Target, a bacterial DUF5615 domain-containing protein: MRLLVDMNLSPDWIPVLEAWGWEAIHWIDVGAPNAPDTELLAHARDKDRIVLTQDLDFAQLLFAARETGPSVVILRIADEFDSAVRLHVCEMIRLAAEDLTNGALLTISASRARLRKLPI

Starting binder, a nanobody (VHH): EVQLVESGGGLVQAGGSLRLSCAASGFEGVETKAYWYRQAPGKQRVVVASISIDGSTRYSNSVKGRFTISRDNAKNTVYLQMNSLKPEDTAVYYCARIAMIPGFIIRHWGQGTQVTVSS

Backbone model:
Amino acid sequence: MRLLVDMNLSPDWIPVLEAWGWEAIHWIDVGAPNAPDTELLAHARDKDRIVLTQDLDFAQLLFAARETGPSVVILRIADEFDSAVRLHVCEMIRLAAEDLTNGALLTISASRARLRKLPI
Amino acid sequence: EVQLVESGGGLVQAGGSLRLSCAASGFEGVETKAYWYRQAPGKQRVVVASISIDGSTRYSNSVKGRFTISRDNAKNTVYLQMNSLKPEDTAVYYCARIAMIPGFIIRHWGQGTQVTVSS
């Protein structure tokens, strides 16, 4: 899996995701810090990356576009720096890996993840 | 509706053994993985052991060779056998069980059980 980490998540996620065997880049190394979400989605689509974000607006953008990609993982968590939270997030991503590779929206909260295949 | 009931914690002397149980009721869907976590006073909650639905197990280095995770599917119960206990094993132990149902992946938590190992 190849992920693109949004500006609303710490670059510290890069080594966390890489430890699980995934390629990851952070948007701070790709484009403008204030780029609109549509630019980030377009980049993720063009480069076959899964977006990792805390921004719920990505769900509405995916719904409006009615496209089969890119896949988006939305985090609705309390503390992105907590090691148990990081483990939980990575396990939910791994369990959803087949769907995320084929086009999905995964929304991860404290104890569950909602998985919706694209288009939505 | 899903309830995880943890039991088997308590006070034990160093070198002793305890067996923790995590019984589930109302569990629906396909269980994928179960975990035991622990949280020592003032520290973060960390994984101790896991068991996947295919029976494969993993352990943290600190408990490998002393702890054994197992599952009894007929009783819908996950166990942690803890042998050769040390004072540093003192913690609240939490069971977590992950299930997949249509449209969701759910991690269920128990309330935790205290394990205290005296020197």

The site combines a helical face of the target, bearing Leu87, His88, Glu91, Met92, Arg94 and Leu95, with a neighbouring strand. The binder's CDR3 runs along that strand, with Gly103, Ile105 and Arg107 making backbone hydrogen bonds to target Leu115, Ala113 and Ser111, respectively. CDR3 side chains also reach the helical face, as do CDR1 and framework Val47. Residues are numbered sequentially along each chain, without an antibody numbering scheme.

Every complex described here is a computed model, and every binding outcome is a prediction drawn from such models. Each candidate is compared with its parent, the best design up to that point.

## Candidate 1: positions 100 and 103

Changing Met100 to Arg and Gly103 to Asp is predicted to boost binding. The methionine only grazes target Leu95, whereas the arginine hydrogen bonds to that residue's backbone and forms a salt bridge with target Asp99. Position 103 keeps its backbone bond to target Leu115. The new charge pair is a plausible source of the gain, though the two substitutions are not separated here. Both are carried forward.

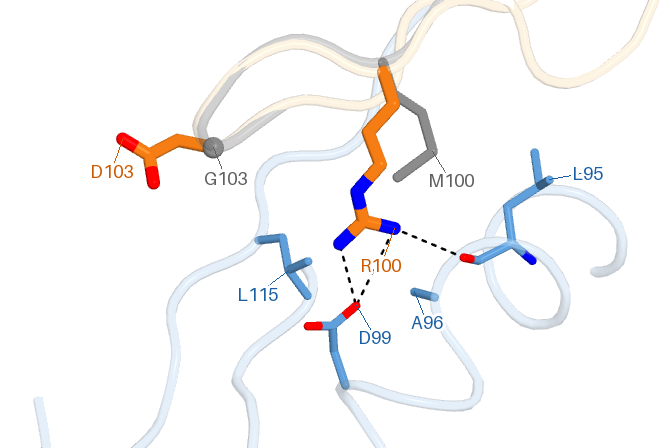
Met100 to Arg and Gly103 to Asp, with old side chains in gray, new ones in orange, and target Leu95, Ala96, Asp99 and Leu115 in blue. Dashes in these pictures mark polar contacts in a single prediction; the description keeps to bonds found in a majority of the models.

## Candidate 2: positions 98 and 104

With Ile98 to Val and Phe104 to Tyr, computed binding goes down sharply. In the parent, Ile98 rests on target Leu95 and Phe104 lies against target Arg112 and Arg114. Valine shortens the first side chain and tyrosine adds a hydroxyl to the second. The candidate cannot be placed reliably on the target, so contacts do not explain why such modest changes cost so much.

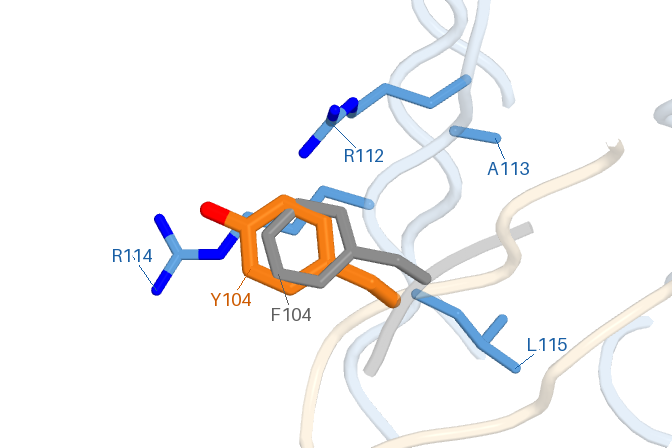
Phe104 to Tyr beside target Arg112, Ala113, Arg114 and Leu115.

## Candidate 3: positions 103 and 105

Asp103 to Pro with Ile105 to Gln brings a large predicted loss, and no dependable complex emerges. Both positions pair with the target strand in the parent, and Ile105 also sits against target Met92, Leu95 and Ala96. Proline restricts the backbone and lacks an amide hydrogen, while glutamine brings a polar group to a nonpolar patch. Either could be responsible.

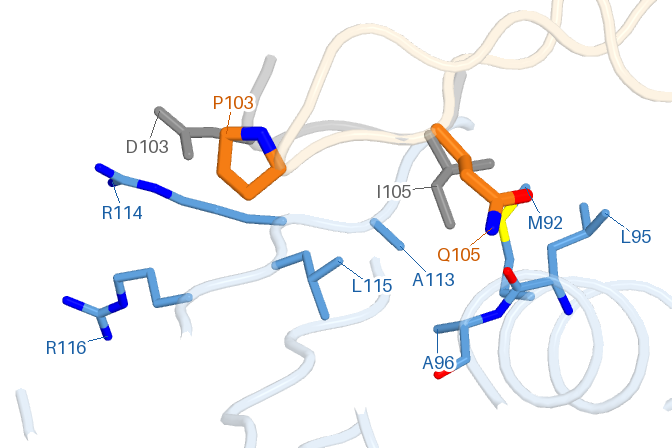
Asp103 to Pro and Ile105 to Gln, laid onto the parent's pose near target Met92, Leu95, Ala113 and Leu115.

## Candidate 4: positions 104 and 105

Phe104 to Trp and Ile105 to Leu leave predicted binding about level. Tryptophan still lies against target Arg112 and Arg114 and also touches Ala113. Leucine keeps target Met92 and Leu95, trades Ala96 for Leu115, and preserves the backbone bond to Ala113. An aromatic residue followed by a branched hydrophobic one appears to serve in either form. The parent is retained.

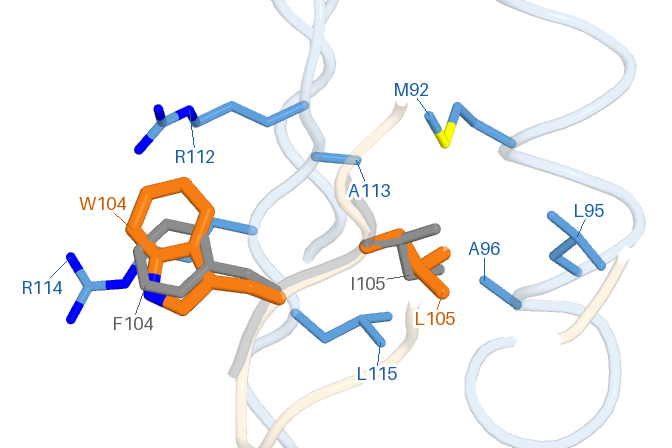
Phe104 to Trp and Ile105 to Leu among target Met92, Leu95, Arg112 and Arg114.

## Candidate 5: positions 100 and 104

The candidate with Arg100 to Glu and Phe104 to Asp comes out far behind in the prediction. Its placement is uncertain, but the parent's contacts suggest two problems. Glutamate would face target Asp99 with a like charge in place of a salt bridge. Aspartate complements target Arg112 and Arg114 in charge, yet lacks the broad ring that lies against them.

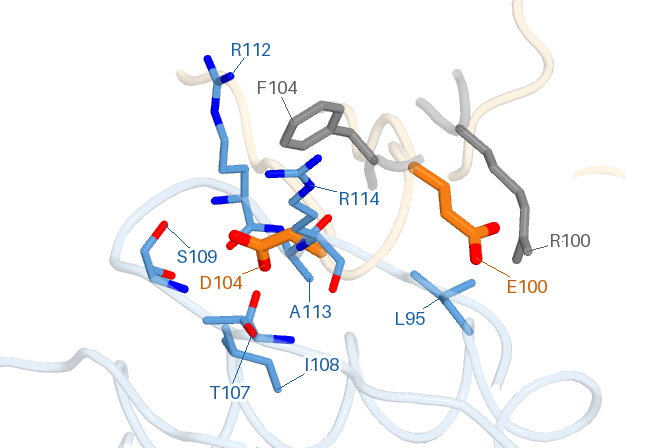
Arg100 to Glu and Phe104 to Asp, superimposed on the parent's pose near target Leu95, Arg112 and Arg114.

## Candidate 6: positions 104 and 106

Together, Phe104 to Met and Ile106 to Leu are predicted to diminish binding greatly. Both parent residues touch target Arg112, and the candidate has no well-defined binding mode. Hydrophobic character alone seems insufficient. The flat ring at 104 may matter, or the beta-branching at 106, which favors an extended backbone.

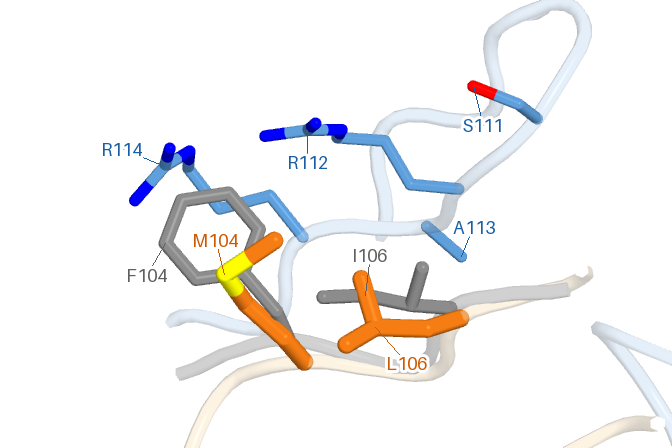
Phe104 to Met and Ile106 to Leu along target Ser111, Arg112, Ala113 and Arg114.

## Candidate 7: position 107

Arg107 to Leu gives a predicted gain. The arginine hydrogen bonds to target His88 and forms a salt bridge with target Glu91. Leucine instead nestles against target His88 and Ser111, keeping the backbone bond to Ser111. Binder Tyr35 also loses its contact with target Glu91, so the gain comes despite lost polar interactions. A compact nonpolar side chain may fit better here and cost less to remove from water. Leu107 is carried forward.

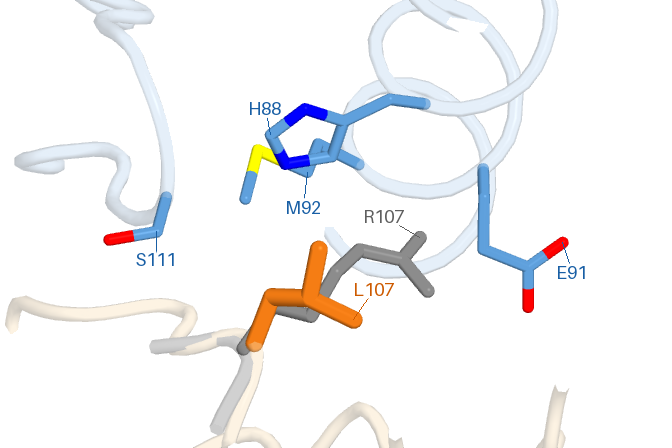
Arg107 to Leu near target His88, Glu91, Met92 and Ser111.

## Candidate 8: position 106

Changing Ile106 to Ser sends computed binding steeply down, leaving no trustworthy model of the complex. In this parent, Ile106 only brushes target Ser111, so direct contact does not account for the loss. Isoleucine may help hold CDR3 in the shape needed for strand pairing.

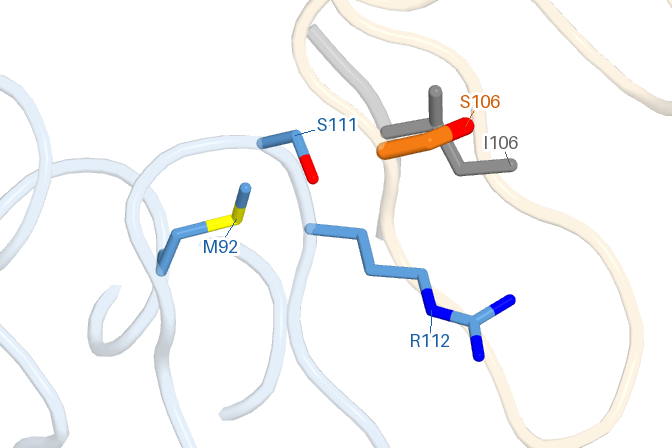
Ile106 to Ser with target Met92, Ser111 and Arg112.

## Candidate 9: positions 103 and 107

Asp103 to Gly and Leu107 to Arg, both returns to the starting residue, are predicted to diminish binding. The backbone bonds persist, and arginine regains its links to target His88 and Glu91. Binder Tyr35 again meets target Glu91, and binder Gln44 hydrogen bonds to target Ser83. As candidate 7 also suggests, added polar contacts need not help. The effect of position 103 alone remains unknown.

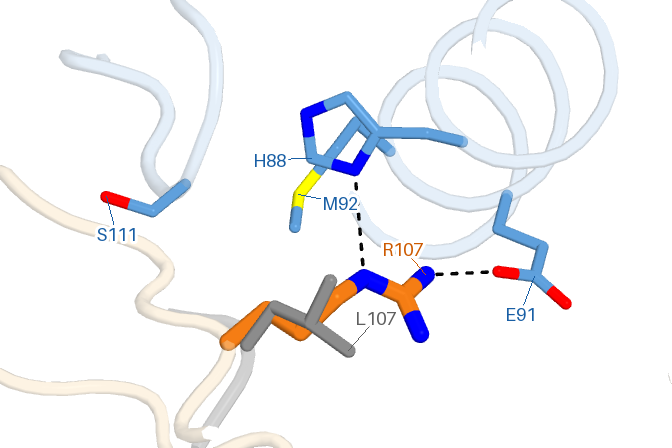
Leu107 to Arg near target His88, Glu91, Met92 and Ser111.

## Candidate 10: position 32

Thr32 to Leu, in CDR1, produces a large predicted loss. The threonine has no lasting contact with the target in this parent, and the leucine variant cannot be positioned with confidence. The contacts offer no explanation, and the parent keeps Thr32.

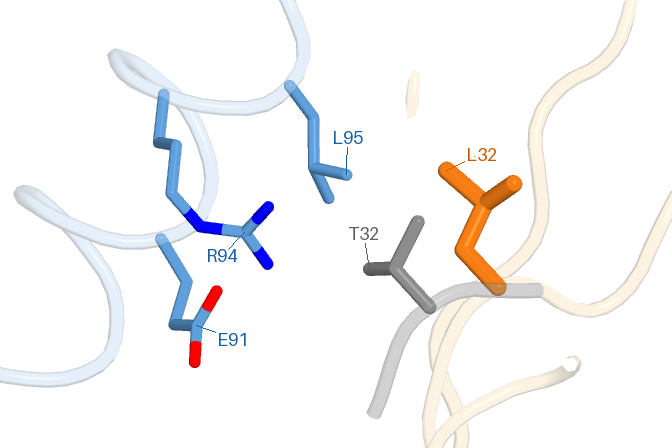
Thr32 to Leu beside target Glu91, Arg94 and Leu95.

## Candidate 11: positions 103 and 107

With Asp103 to Phe and Leu107 to His, the design falls far behind in the prediction and has no reliable bound arrangement. In the parent these positions hold the two ends of the strand pairing, at target Leu115 and Ser111. A bulky ring at 103 could disturb the loop, or the more polar histidine could fit poorly against target His88.

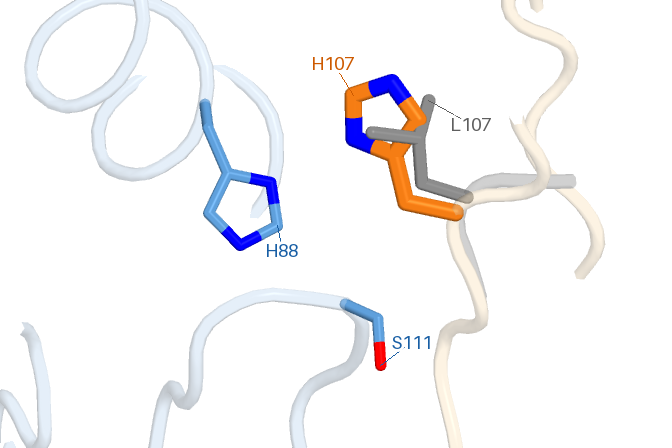
Leu107 to His next to target His88 and Ser111.

## Candidate 12: positions 104 and 105

Computed binding drops heavily when Phe104 to Gln is paired with Ile105 to Ser. No convincing complex is obtained. The substitutions remove both the ring against target Arg112 and Arg114 and the hydrophobic bulk against target Met92, Leu95 and Ala96. Both new residues could still form backbone hydrogen bonds, which suggests that strand pairing needs side-chain support.

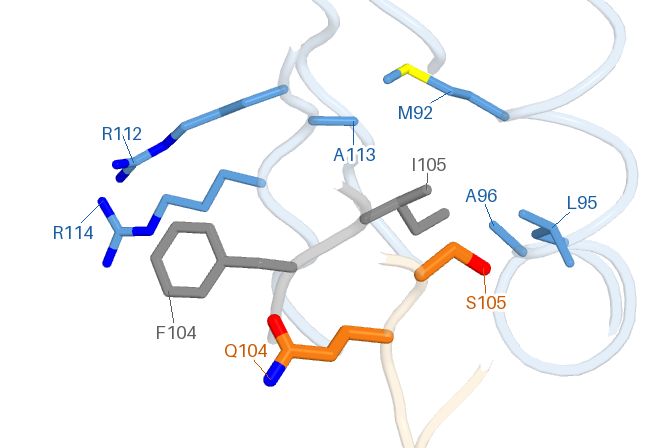
Phe104 to Gln and Ile105 to Ser, laid onto the parent's pose by target Met92, Leu95, Arg112 and Arg114.

## Candidate 13: position 98

Ile98 to Tyr comes out ahead in the prediction. In this parent, isoleucine touches target Glu91, Met92 and Leu95. Tyrosine keeps those contacts and extends to target His88, both leaning on it and hydrogen bonding to it. Binder Tyr35 also recovers its hydrogen bond and packing with target Glu91. A ring with a polar tip seems well suited to a nonpolar surface bordered by histidine. Tyr98 joins the parent.

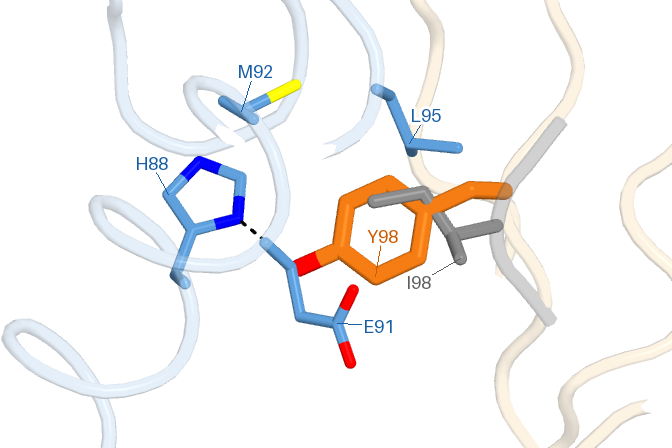
Ile98 to Tyr against target His88, Glu91, Met92 and Leu95.

## Candidate 14: position 100

Arg100 to Val is predicted to diminish binding severely. Valine makes no persistent contact, so the salt bridge to target Asp99 and the hydrogen bond to the backbone of target Leu95 disappear. Binder Glu31 also loses touch with that leucine. This single substitution supports the inference that arginine's reach and positive charge matter here.

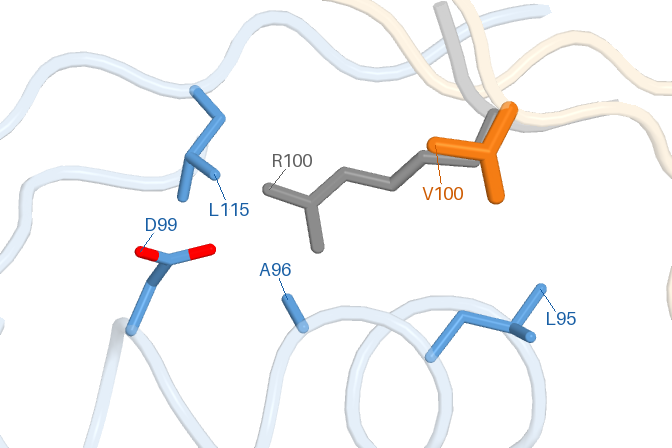
Arg100 to Val near target Leu95, Ala96, Asp99 and Leu115.

## Candidate 15: positions 32 and 58

With Thr32 to Leu and Arg58 to Asp, computed binding goes up. Leucine settles against target Leu95, where threonine had no stable contact. Binder Glu31 loses its contact with Leu95, and binder Arg100 its hydrogen bond to that residue's backbone. Position 58, in CDR2, makes no consistent contact before or after.

The same leucine fares badly in candidate 10, so its effect appears to depend on context. The difference could lie in Tyr98, in the charge reversal at 58, or in both. Leu32 and Asp58 are carried forward together.

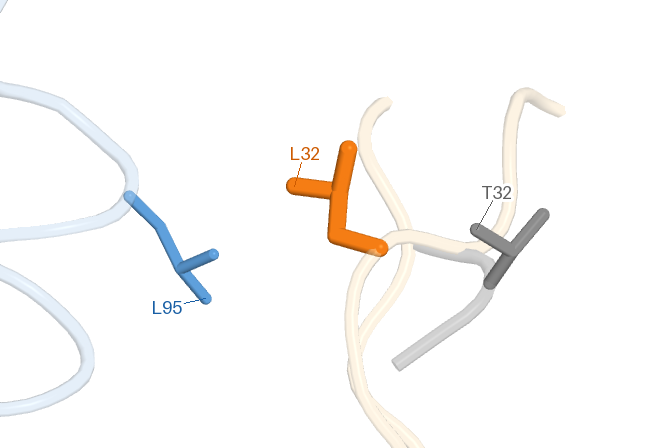
Thr32 to Leu beside target Leu95, with the earlier binder laid onto the new pose.

## Candidate 16: positions 32 and 105

Leu32 to Trp with Ile105 to Met gives a large predicted loss. Tryptophan fails to keep the contact with target Leu95, while methionine touches the same target residues as isoleucine and retains the backbone bond. Packing is also lost between binder Lys33 and target Glu91, and between binder Phe104 and target Arg112. Tryptophan may be too bulky, but a cost from the more flexible methionine cannot be excluded.

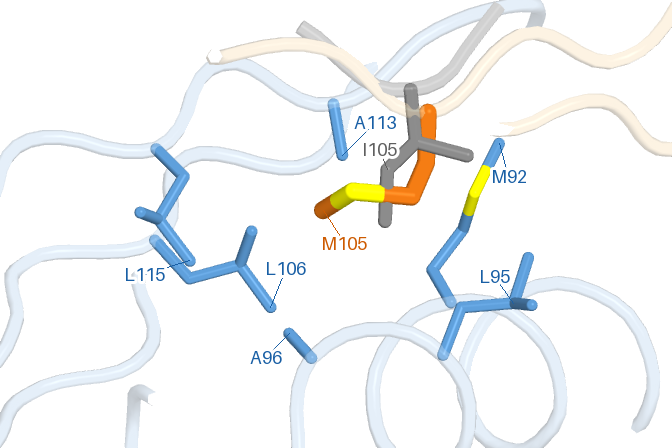
Ile105 to Met among target Met92, Leu95, Ala96, Ala113 and Leu115.

## Candidate 17: positions 33 and 105

Lys33 to Asn and Ile105 to Gly put the candidate far behind in the prediction, with its placement unresolved. The parent's Lys33 forms a salt bridge with target Glu91, although it also lies near the like-charged target Arg94. Asparagine would remove both attraction and repulsion. Glycine deletes the side chain that meets target Met92, Leu95, Ala96 and Leu115 and loosens the backbone. Both changes may contribute.

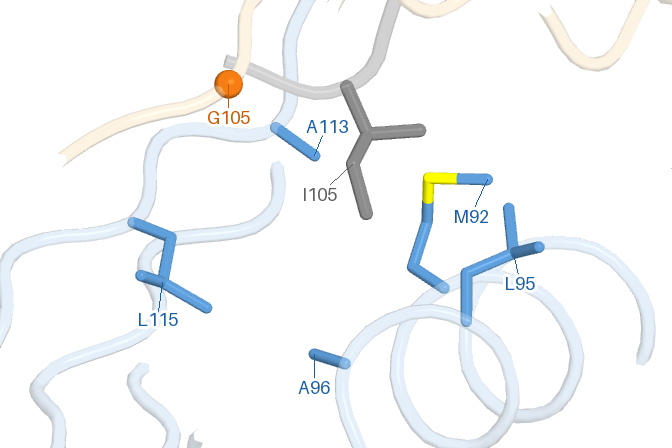
Ile105 to Gly with target Met92, Leu95, Ala96, Ala113 and Leu115.

## Candidate 18: position 32

Leu32 to Gly lowers computed binding. Where leucine rests on target Leu95, glycine only skims target Glu91, Arg94 and Leu95. Binder Lys33 loses its salt bridge to Glu91 along with its proximity to Arg94, and binder Ile106 leaves target Arg112. A new hydrogen bond from binder Gln44 to target Asp82 does not make up the difference. In this setting leucine probably both supplies packing and steadies its neighbour, and it is retained.

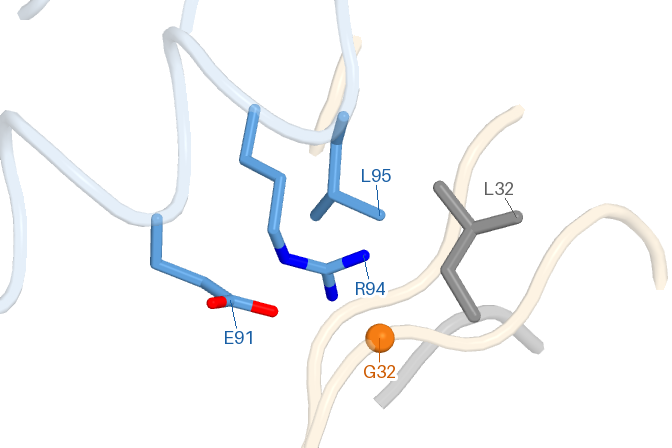
Leu32 to Gly beside target Glu91, Arg94 and Leu95.

## The resulting design

Candidate 15 is the best overall, with predicted binding far above that of the start and a confidently modelled interface. It carries Thr32 to Leu, Arg58 to Asp, Ile98 to Tyr, Met100 to Arg, Gly103 to Asp and Arg107 to Leu.

Final sequence: EVQLVESGGGLVQAGGSLRLSCAASGFEGVELKAYWYRQAPGKQRVVVASISIDGSTDYSNSVKGRFTISRDNAKNTVYLQMNSLKPEDTAVYYCARYARIPDFIILHWGQGTQVTVSS

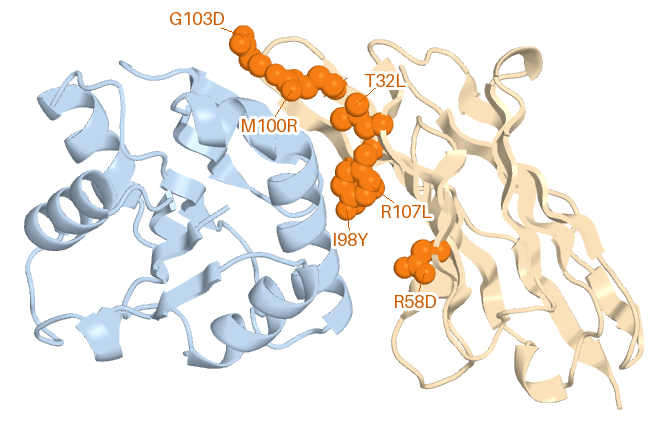
The whole final complex, with the target in pale blue, the binder in pale orange and side chains that differ from the start as orange spheres.

## What this target wants

The predictions favor a CDR3 whose backbone at 103, 105 and 107 pairs with target Leu115, Ala113 and Ser111, supported by well-fitted side chains. They favor an aromatic residue at 104 against target Arg112 and Arg114, and a branched hydrophobic one at 105 against target Met92 and Leu95. Phe with Ile and Trp with Leu do about equally well. Isoleucine is preferred at 106, and leucine over arginine at 107.

On the helical face, the models favor Tyr98 reaching target His88 and Arg100 pairing with target Asp99, while binder Lys33 and Tyr35 engage target Glu91. Leucine at 32 suits target Leu95, but it is favored only in the background containing Tyr98 and Asp58. Neither Asp58 nor Asp103 is tested alone.

The predictions argue against serine at 106, valine at 100 and trimming Leu32 to glycine. On the less direct evidence of paired substitutions, they also discourage an acid at 100, a nonaromatic residue at 104, and a polar or very small residue at 105. Even conservative changes in CDR3 can carry a large predicted cost, and an extra salt bridge or hydrogen bond does not always outweigh a good nonpolar fit.